Substitutions in an antibody Fv against a DUF4440 domain-containing protein

The target is a DUF4440 domain-containing protein from Bacilli.

Target sequence: MIDYEILHLKNEYRVNGDYIKVLHPDFREIGASGRMTTMSDYHGLKLPPSDLEVLDYKVTELSEGCRLSTYTLVDKMDGRKTNRSSIWVTYDNDWKMIFHQGTVVN

Starting Fv, numbered sequentially along each chain: VH: QVQLQQSGPELVRPGVSVKISCKGSGYLTRPFIMHWVKQSHAKSLEWIGVFDTYDDKINYNQKFKGRATMTVDKSSSTAYMELARLTSEDSAIYYCARVLELDLFDYYSMYWGQGTSVTVSS VL: DIVLTQSPASLAVSLGQRATISCRASESLIKSNQHYLNWFQQKPGQPPKLLISAARKRQSGVPARFIGSGSGTDFSLNIHPVEEDDTAMYFCQQYLKEPVTFGGGTKLEIK

Here is the predicted structure of the unmutated complex.
């Protein structure tokens, strides 16, 4: 799962918009602000480059074709930490992220 | 491809009100956060307030409280700002600006309308 | 209210040189390791355009020659090398506390 998780963190995929390919059509996210966003909020967006580090990556298989990942994400530009969870499901013979949630660590 | 289209220029007499619209296009069917900003002849920027459609909270700059009224039509993704009891000091360009914050990718952006010129003739 | 003081008010820079724009806040703009300062560019006849959020995070499509820096109360925008297209007004903005406030602006001209 980590190879799938880090695809959206790679600057090549962020800048060209290919990060969206890891998302399931029914994708939802609850951000650190508490706001819910969906796949349509990302349509057509190309992201700026970032300097992010993944720590303590763990995967739990919830059922066949369904996995939970948890990790800490560090933004190396300012040291901001978030704890993150993602739900990955099989879709079209591939893994897609269907849910994501982030929480700020102080 | 977020675009904000504001209503056209206004030329009005002192003492009247104007109501400026700001309509989203593209994929703006979701809750949004809309700011309103005044830009005077000196190019200075002044915040009027914010309407957060996630929780329907409205916060006004104290300088505009009681004169500015912000409303939103969620079904058409259109925000409105009405400014009452206009004087020549209200002659300015008025902008709407939408904040977009997406947590998965640590993304923050602000999209501005083209501006609405308001001229209050003496 | 948080007061933002920009300097200089006007700046003329030769093509290819460095432009430095300063923004000082009347109180710290840091909360939870995040800097609540934005930089905007405004070309004549256009709305402001967000260049940099969180003091140093460039927006999508903004060239690498635009660099935001600083912490606490003291922030700067550096443009190097300066290009002809950079002729504009530049504003800092804080969004830590309401009312949201802006710096007075800096006019950048290319000699």
């Amino acid at each position: 799962m980590i190879d799938y998780e880090i695809l959206h963190l790679k600057n090549e995929y962020r800048v060209n918009g290919d990060y969206i390919k890891v998302l399931h059509p029914d994708f939802r996210e609850i951000g650190a602000s508490g706001r819910m966003t969906t796949m349509s909020d990302y349509h057509g967006l190309k992201l700026p480059p970032s300097d992010l580090e993944v720590l303590d990556y763990k995967v739990t298989e919830l059922s066949e074709g369904c996995r939970l990942s948890t990790y800490t994400l560090v933004d190396k530009m300012d040291g901001r930490k978030t704890n993150r969870s993602s739900i990955w499901v099989t879709y079209d013979n591939d893994w897609k992220m269907i849910f994501h949630q982030g929480t700020v660590v102080n | 491809q977020v675009q904000l289209q504001q209503s056209g220029p206004e030329l009005v007499r002192p003492g009247v009100s104007v109501k400026i619209s700001c309509k989203g296009s593209g994929y703006l069917t979701r809750p949004f956060i809309m700011h309103w900003v005044k830009q005077s002849h000196a190019k200075s920027l002044e915040w009027i307030g914010v309407f957060d459609t996630y929780d329907d909270k409205i916060n006004y700059n104290q300088k505009f409280k009681g004169r500015a009224t912000m409303t939103v039509d969620k079904s058409s993704s259109t925000a409105y700002m009405e400014l009452a009891r206009l004087t020549s000091e209200d002659s300015a360009i008025y902008y709407c600006a939408r904040v977009l914050e997406l947590d998965l990718f640590d993304y923050y952006s602000m999209y501005w309308g083209q501006g609405t010129s308001v001229t209050v003739s003496s | 209210d948080i007061v933002l003081t920009q300097s200089p008010a006007s700046l003329a820079v030769s093509l290819g040189q460095r432009a430095t724009i300063s923004c000082r806040a009347s109180e710290s703009l840091i909360k939870s390791n995040q800097h609540y300062l934005n930089w905007f560019q405004q070309k004549p006849g256009q709305p402001p355009k967000l260049l940099i959020s969180a003091a140093r995070k460039r927006q999508s499509g903004v060239p690498a020659r635009f660099i935001g820096s600083g912490s606490g109360t003291d922030f700067s925008l550096n443009i190097h090398p300066v290009e002809e297209d950079d002729t504009a007004m530049y504003f800092c903005q804080q969004y830590l506390k309401e009312p949201v406030t802006f710096g007075g602006g800096t006019k950048l001209e290319i000699k």

All structures and binding effects described here come from prediction, and none has been measured.

The first variant carries VL Q34Y, and computed binding stays about level with the starting design. The glutamine in CDR-L1 only grazes target R80, whereas the tyrosine lies against it. An aromatic ring is a reasonable partner for arginine, but the closer contact brings no clear gain, and Q34 stays.

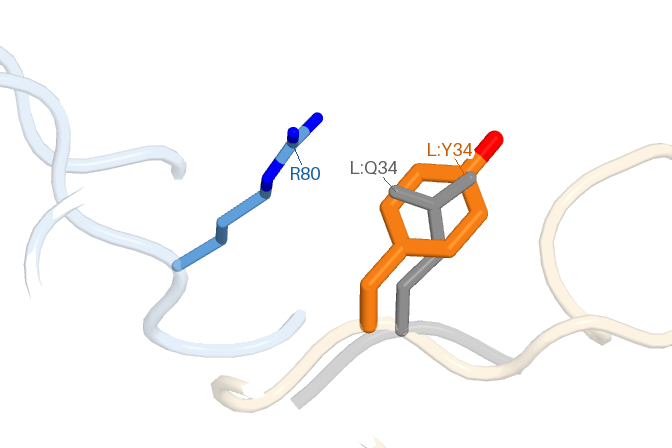
VL Q34Y beside target R80, with the old side chain in gray, the new one in orange and the target in blue. These views use one predicted model apiece and draw its polar contacts as dashes; the text follows the consensus of the predictions, so the two can differ.

VH R30W together with VH Y107S is computed to be unfavorable. In the starting design, VH R30 in CDR-H1 hydrogen bonds to target T38 and S40, and VH Y107 in CDR-H3 rests on a nonpolar loop patch formed by target L45, L47 and P48. The variant cannot be placed reliably, so its contacts are unknown. Either the bulky tryptophan or the loss of the tyrosine ring could be responsible, and both are dropped.

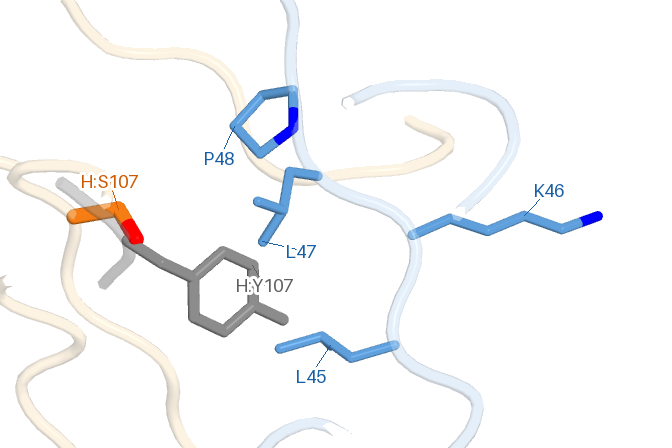
VH Y107S with target L45, K46, L47 and P48.

With VH D52N and VH L104G, computed binding is essentially unchanged. Asparagine at VH 52, in CDR-H2, gives up the salt bridge to target R35. Glycine at VH 104, in CDR-H3, loses the leucine's packing against target H8, F27, M97 and H100 but keeps the backbone hydrogen bonds to target E29 and R84. Nearby, VH D103 gains hydrogen bonds to target S33 while losing its backbone bond to target E29, and VH F105 reaches target F27. The new contacts may offset the losses. The starting design is retained.

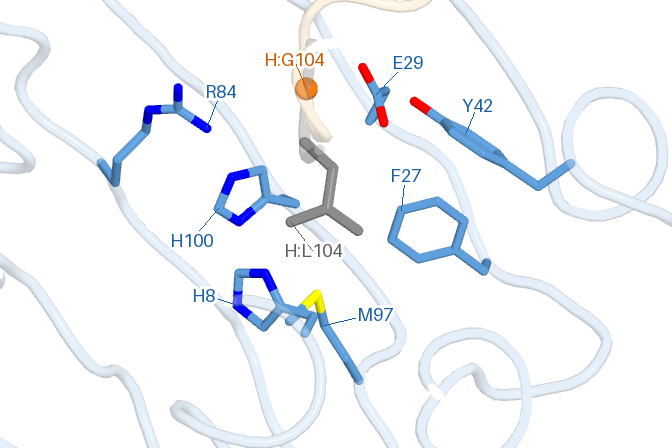
VH L104G with target H8, F27, E29, Y42, R84, M97 and H100.

Combining VH L104Q and VH F105L sends computed binding sharply down. The original leucine and phenylalanine form a hydrophobic tip on CDR-H3, with VH F105 set among target H8, Y19, Y42 and L47. No dependable pose emerges for the variant. A polar amide may sit poorly in the leucine's largely nonpolar site, though its effect cannot be separated from the loss of the neighboring ring. Neither substitution is kept.

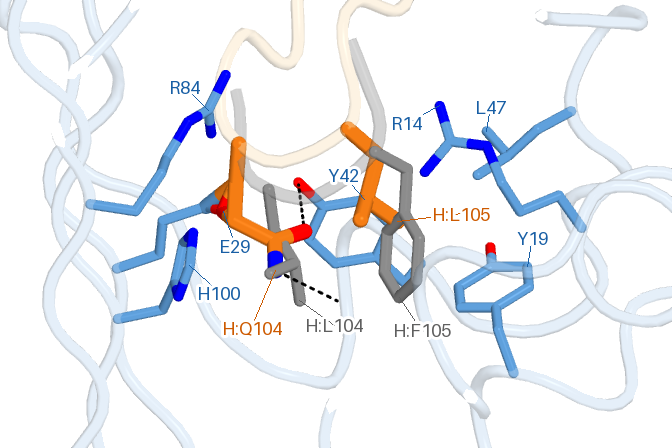
VH L104Q and VH F105L with target R14, Y19, E29, Y42, L47, R84 and H100.

The pair VH R30N and VH L100I is computed to be strongly favorable. The shorter asparagine replaces the arginine's contacts with target T38 and S40 by a hydrogen bond to the S40 backbone. At VH 100, in CDR-H3, leucine brushes target D41 and L45, and isoleucine brushes only L45. Elsewhere, VH Y27 loses its hydrogen bond to target H43, VH L102 its packing against target T37, and VH D106 its salt bridge to target R80. These contacts do not explain so large a gain, and neither substitution can be credited alone. This becomes the best design so far.

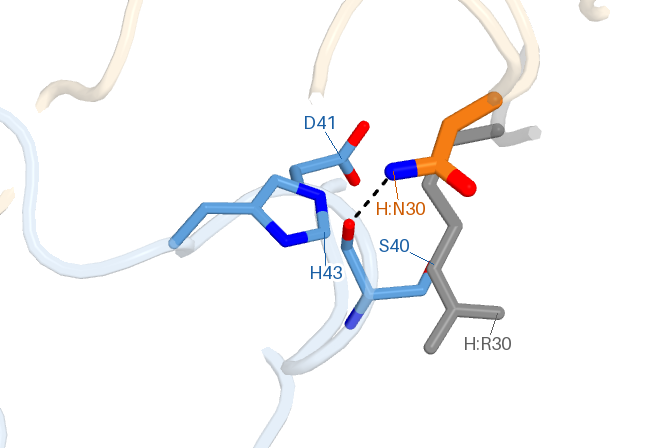
VH R30N with target S40, D41 and H43, the old binder overlaid on the new pose.

On this background, VH I33V with VH Y111L lowers computed binding. Isoleucine at VH 33, in CDR-H1, leans on target R35, which the shorter valine hardly reaches. At VH 111, the end of CDR-H3, leucine loses the tyrosine's faint contact with target L45. Both substitutions withdraw surface from the target, a plausible reason for the decline, and both are discarded.

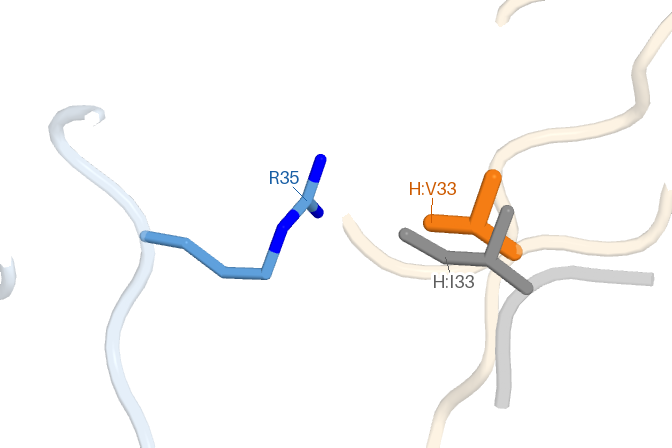
VH I33V beside target R35.

Computed binding goes down with VH N30H and VL N33S. The histidine only skims target S40 and D41, without the asparagine's hydrogen bond to the S40 backbone. In CDR-L1, serine lies against target R80 as the asparagine did, and VH Y27 picks up contact with target G44. The lost hydrogen bond is the most visible cost, although the VL substitution may contribute. Both asparagines stay.

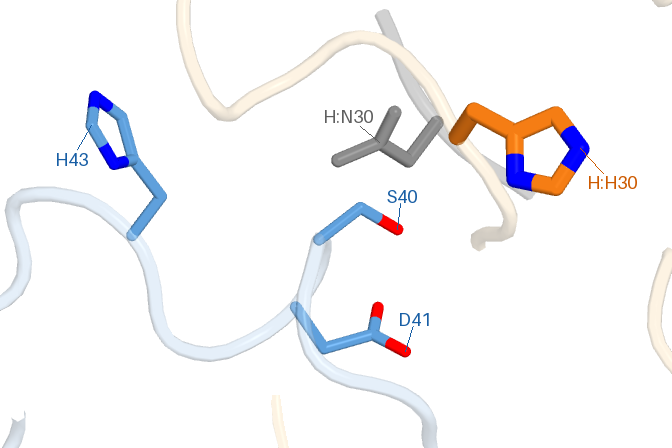
VH N30H with target S40, D41 and H43.

VH T29S is computed to be roughly neutral. The threonine in CDR-H1 has no stable contact with the target, while the serine sits against target D41 and hydrogen bonds to it. VH E101 also gains a salt bridge to target R35. Such polar contacts compete with water, which may be why they add so little. The substitution is not carried forward.

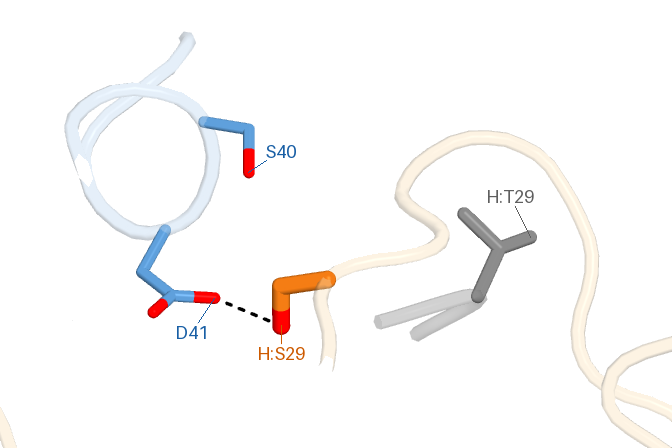
VH T29S with target S40 and D41, the old binder overlaid on the new pose.

Introducing VL K57L and VL S60Y, both in CDR-L2, is computed to be strongly unfavorable. The lysine forms a salt bridge with target D75, and the serine sits at the edge of target K46, L47 and P48. The variant's position on the target is uncertain. Leucine cannot supply the charge, and tyrosine may be too large for the serine's place, so either could account for the drop. The pair is set aside.

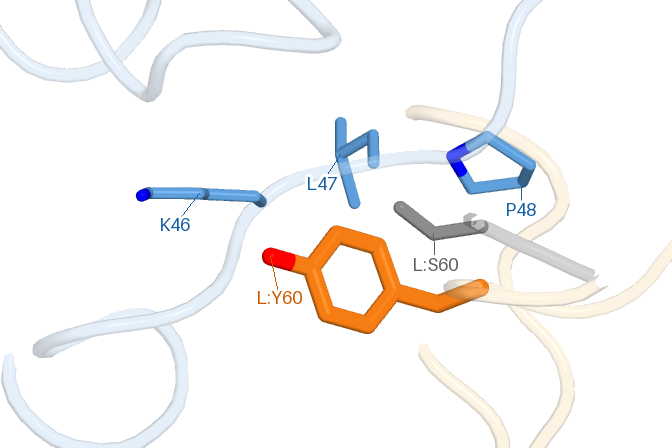
VL S60Y with target K46, L47 and P48.

With VH Y107T alone, computed binding falls steeply. No reliable pose is found, but the fall can be assigned to this position. Threonine keeps a hydroxyl while lacking the broad ring that covers target L45, L47 and P48. This suggests that the patch needs a large nonpolar face, which would also fit the earlier variant containing VH Y107S. The tyrosine remains.

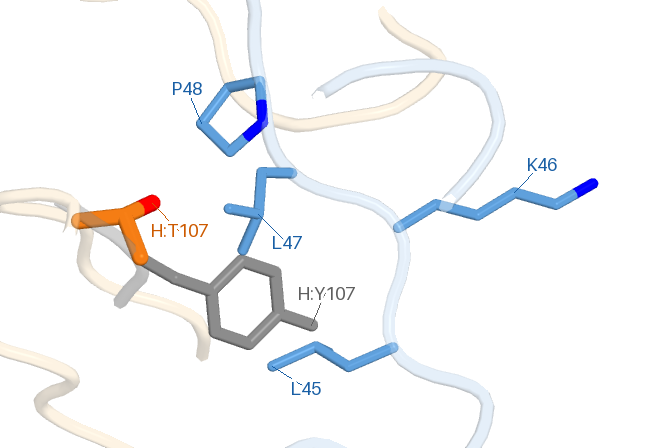
VH Y107T with target L45, K46, L47 and P48.

VH D52N, now on its own, is computed to be highly unfavorable. Asparagine has nearly the shape of aspartate but no charge, and the salt bridge to target R35 disappears with nothing in its place. The charge therefore seems important in this design. The same substitution was tolerated alongside VH L104G in the starting design, so its cost appears to depend on the rest of the binder. D52 is kept.

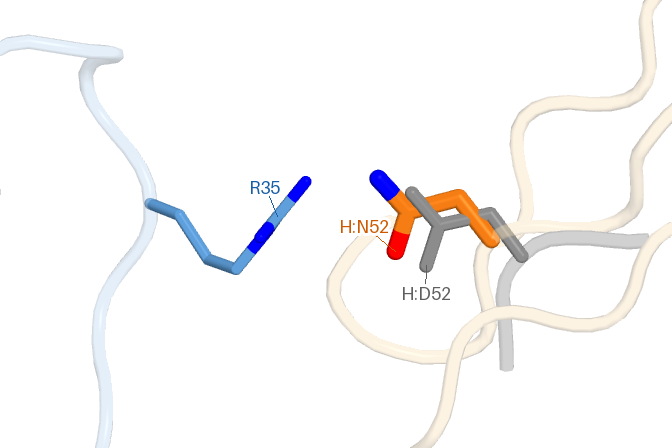
VH D52N beside target R35.

Computed binding goes down when VH F105L is made alone. Leucine keeps the packing against target H8, Y19, Y42 and L47 and the backbone hydrogen bond to target R14, but no longer reaches target L23. Around it, VH Y54 gains contact with target T37, VH L104 with target Y42, and VH E101 bridges to target R35, while VH D103 loses its backbone hydrogen bond to target E29. That loss hints at a less well seated loop, though the mixed changes give no firm explanation. The variant is dropped.

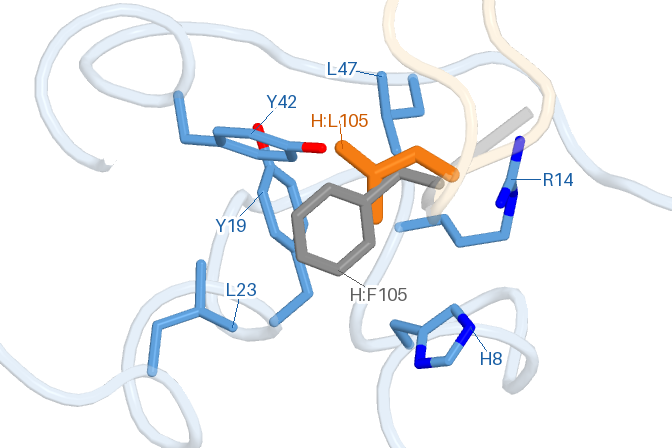
VH F105L with target H8, R14, Y19, L23, Y42 and L47.

VL Q34D produces a large drop in computed binding. In the best design so far, the glutamine lies along target R80 and hydrogen bonds to it. Aspartate might seem a natural partner for arginine, yet the variant yields no trustworthy pose. It may be too short, or its charge may be unwelcome near target D75 and D78. Tyrosine, which is larger and neutral, was tolerated here in the starting design, consistent with either reading. The glutamine stays.

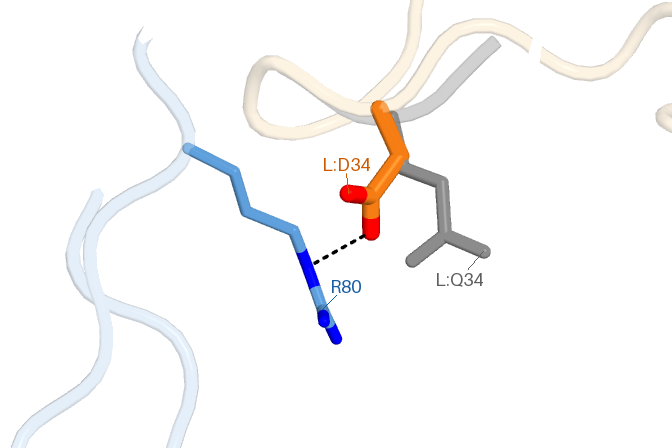
VL Q34D beside target R80.

VH F105V is computed to be favorable. Valine gives up the ring's contacts with target H8 and L23 but still nestles against target Y19, Y42 and L47 and keeps the backbone hydrogen bond to target R14. VH Y54 and L102 both gain contact with target T37, and VH E101 bridges to target R35. Since leucine lowered computed binding, smaller size alone is not the explanation. The compact, beta-branched valine may let the loop settle while preserving the bond from VH D103 to target E29 that the leucine variant lost. It joins the best design so far.

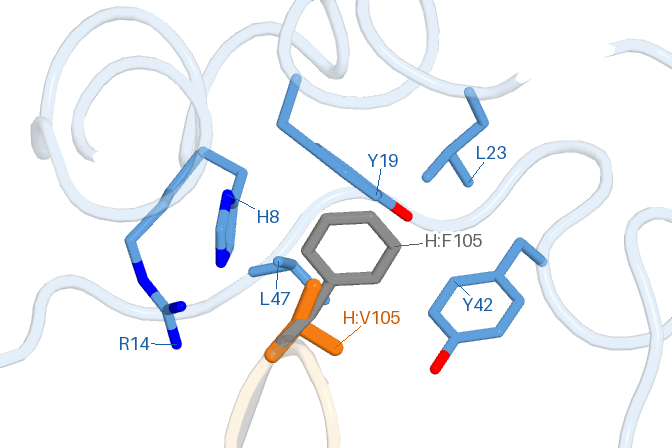
VH F105V with target H8, R14, Y19, L23, Y42 and L47.

With VH D106S and VL S32N, computed binding goes up. The aspartate in CDR-H3 sits close to the like charge of target D75, having already lost its salt bridge to target R80. Serine removes that charge and lightly contacts target R14, L52, L73 and R84. In CDR-L1, asparagine keeps the serine's hydrogen bond to target N106 and adds packing against target V104. Relief of repulsion and extra contact could each help, and the two substitutions are carried forward together.

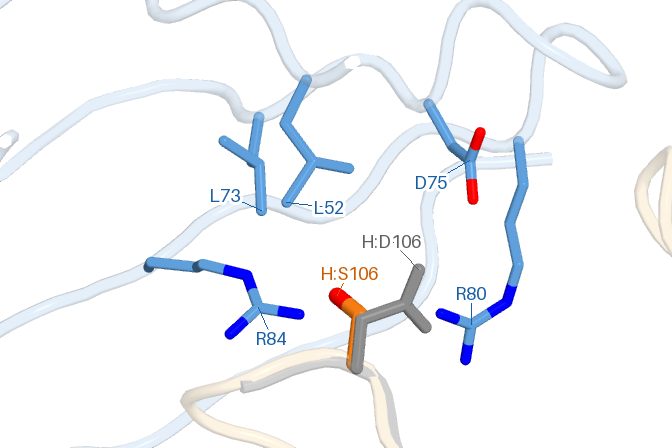
VH D106S with target L52, L73, D75, R80 and R84.

The variant with VH Y111D and VL K57R is computed to be unfavorable. Arginine reproduces the lysine's salt bridges to target D75 and D78 and its contact with target M77. Aspartate loses the tyrosine's light touch on target L45, while VH N30 gains hydrogen bonds to target S40. The contacts explain little. Both variants that replace VH Y111 lower computed binding, so it may help support CDR-H3, but neither isolates it. The best design so far is unchanged.

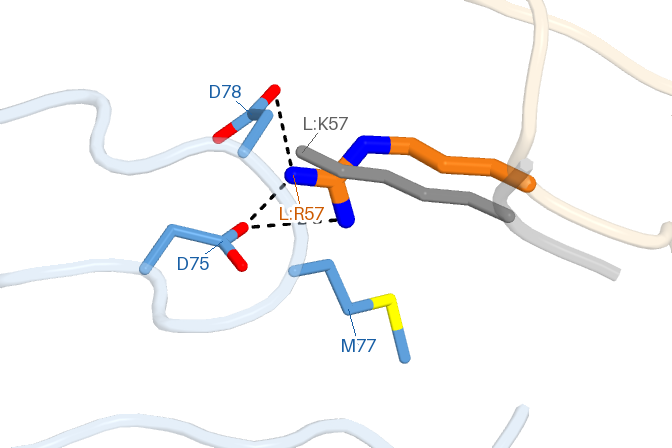
VL K57R with target D75, M77 and D78.

VH Y107K takes computed binding far down, and the variant cannot be placed with confidence. Lysine is long, but it offers a flexible chain and a positive charge where the ring covered target L45, L47 and P48, next to target K46. As with threonine, the likely cause is the loss of a flat nonpolar surface. The tyrosine is retained.

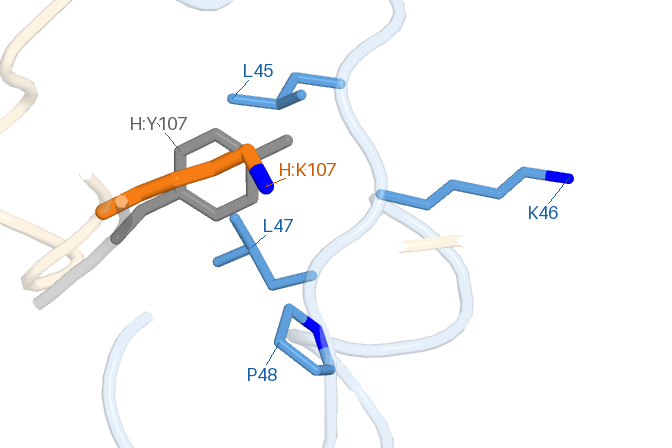
VH Y107K with target L45, K46, L47 and P48.

The best design overall carries VH R30N, L100I, F105V and D106S with VL S32N. Its interface is predicted with confidence, and its computed binding is far better than that of the starting design.

Final Fv: VH: QVQLQQSGPELVRPGVSVKISCKGSGYLTNPFIMHWVKQSHAKSLEWIGVFDTYDDKINYNQKFKGRATMTVDKSSSTAYMELARLTSEDSAIYYCARVIELDLVSYYSMYWGQGTSVTVSS VL: DIVLTQSPASLAVSLGQRATISCRASESLIKNNQHYLNWFQQKPGQPPKLLISAARKRQSGVPARFIGSGSGTDFSLNIHPVEEDDTAMYFCQQYLKEPVTFGGGTKLEIK

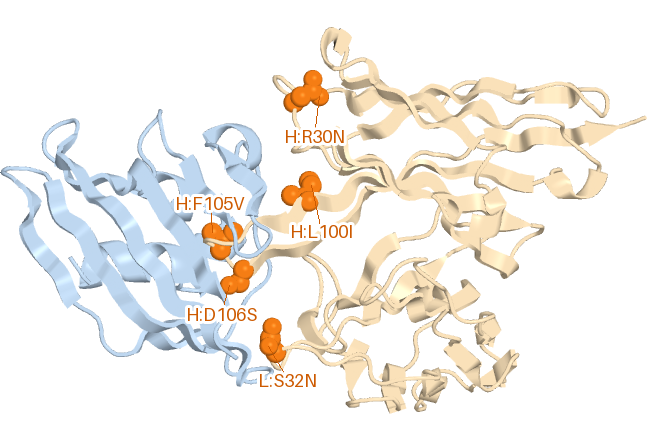
The final complex, with the target in pale blue, the binder in pale orange and the side chains that differ from the start as orange spheres.

The predictions favor an interface built around CDR-H3. VH D103 pairs with target R84, and the backbone of VH 103 to 105 hydrogen bonds to target E29, R84 and R14. Leucines at VH 102 and 104 supply nonpolar contact, although glycine at 104 was tolerated in one paired variant. VH 105 does best with valine against target Y19, Y42 and L47, ahead of phenylalanine and then leucine. The clearest preference is for tyrosine at VH 107 over target L45, L47 and P48, where small polar or charged replacements are to be avoided.

Around this core, the predictions favor matched charges. Target R35 is met by acids at VH 52 and 101, with VH I33 and Y54 alongside, and neutralizing VH D52 is risky. Target D75 and D78 are met by lysine at VL 57, while acids nearby are best avoided: glutamine is preferred to aspartate at VL 34, as is serine at VH 106. Support for that serine, for asparagine at VH 30 and VL 32, and for isoleucine at VH 100 comes only from paired substitutions. Extra contacts at the rim do not by themselves raise computed binding.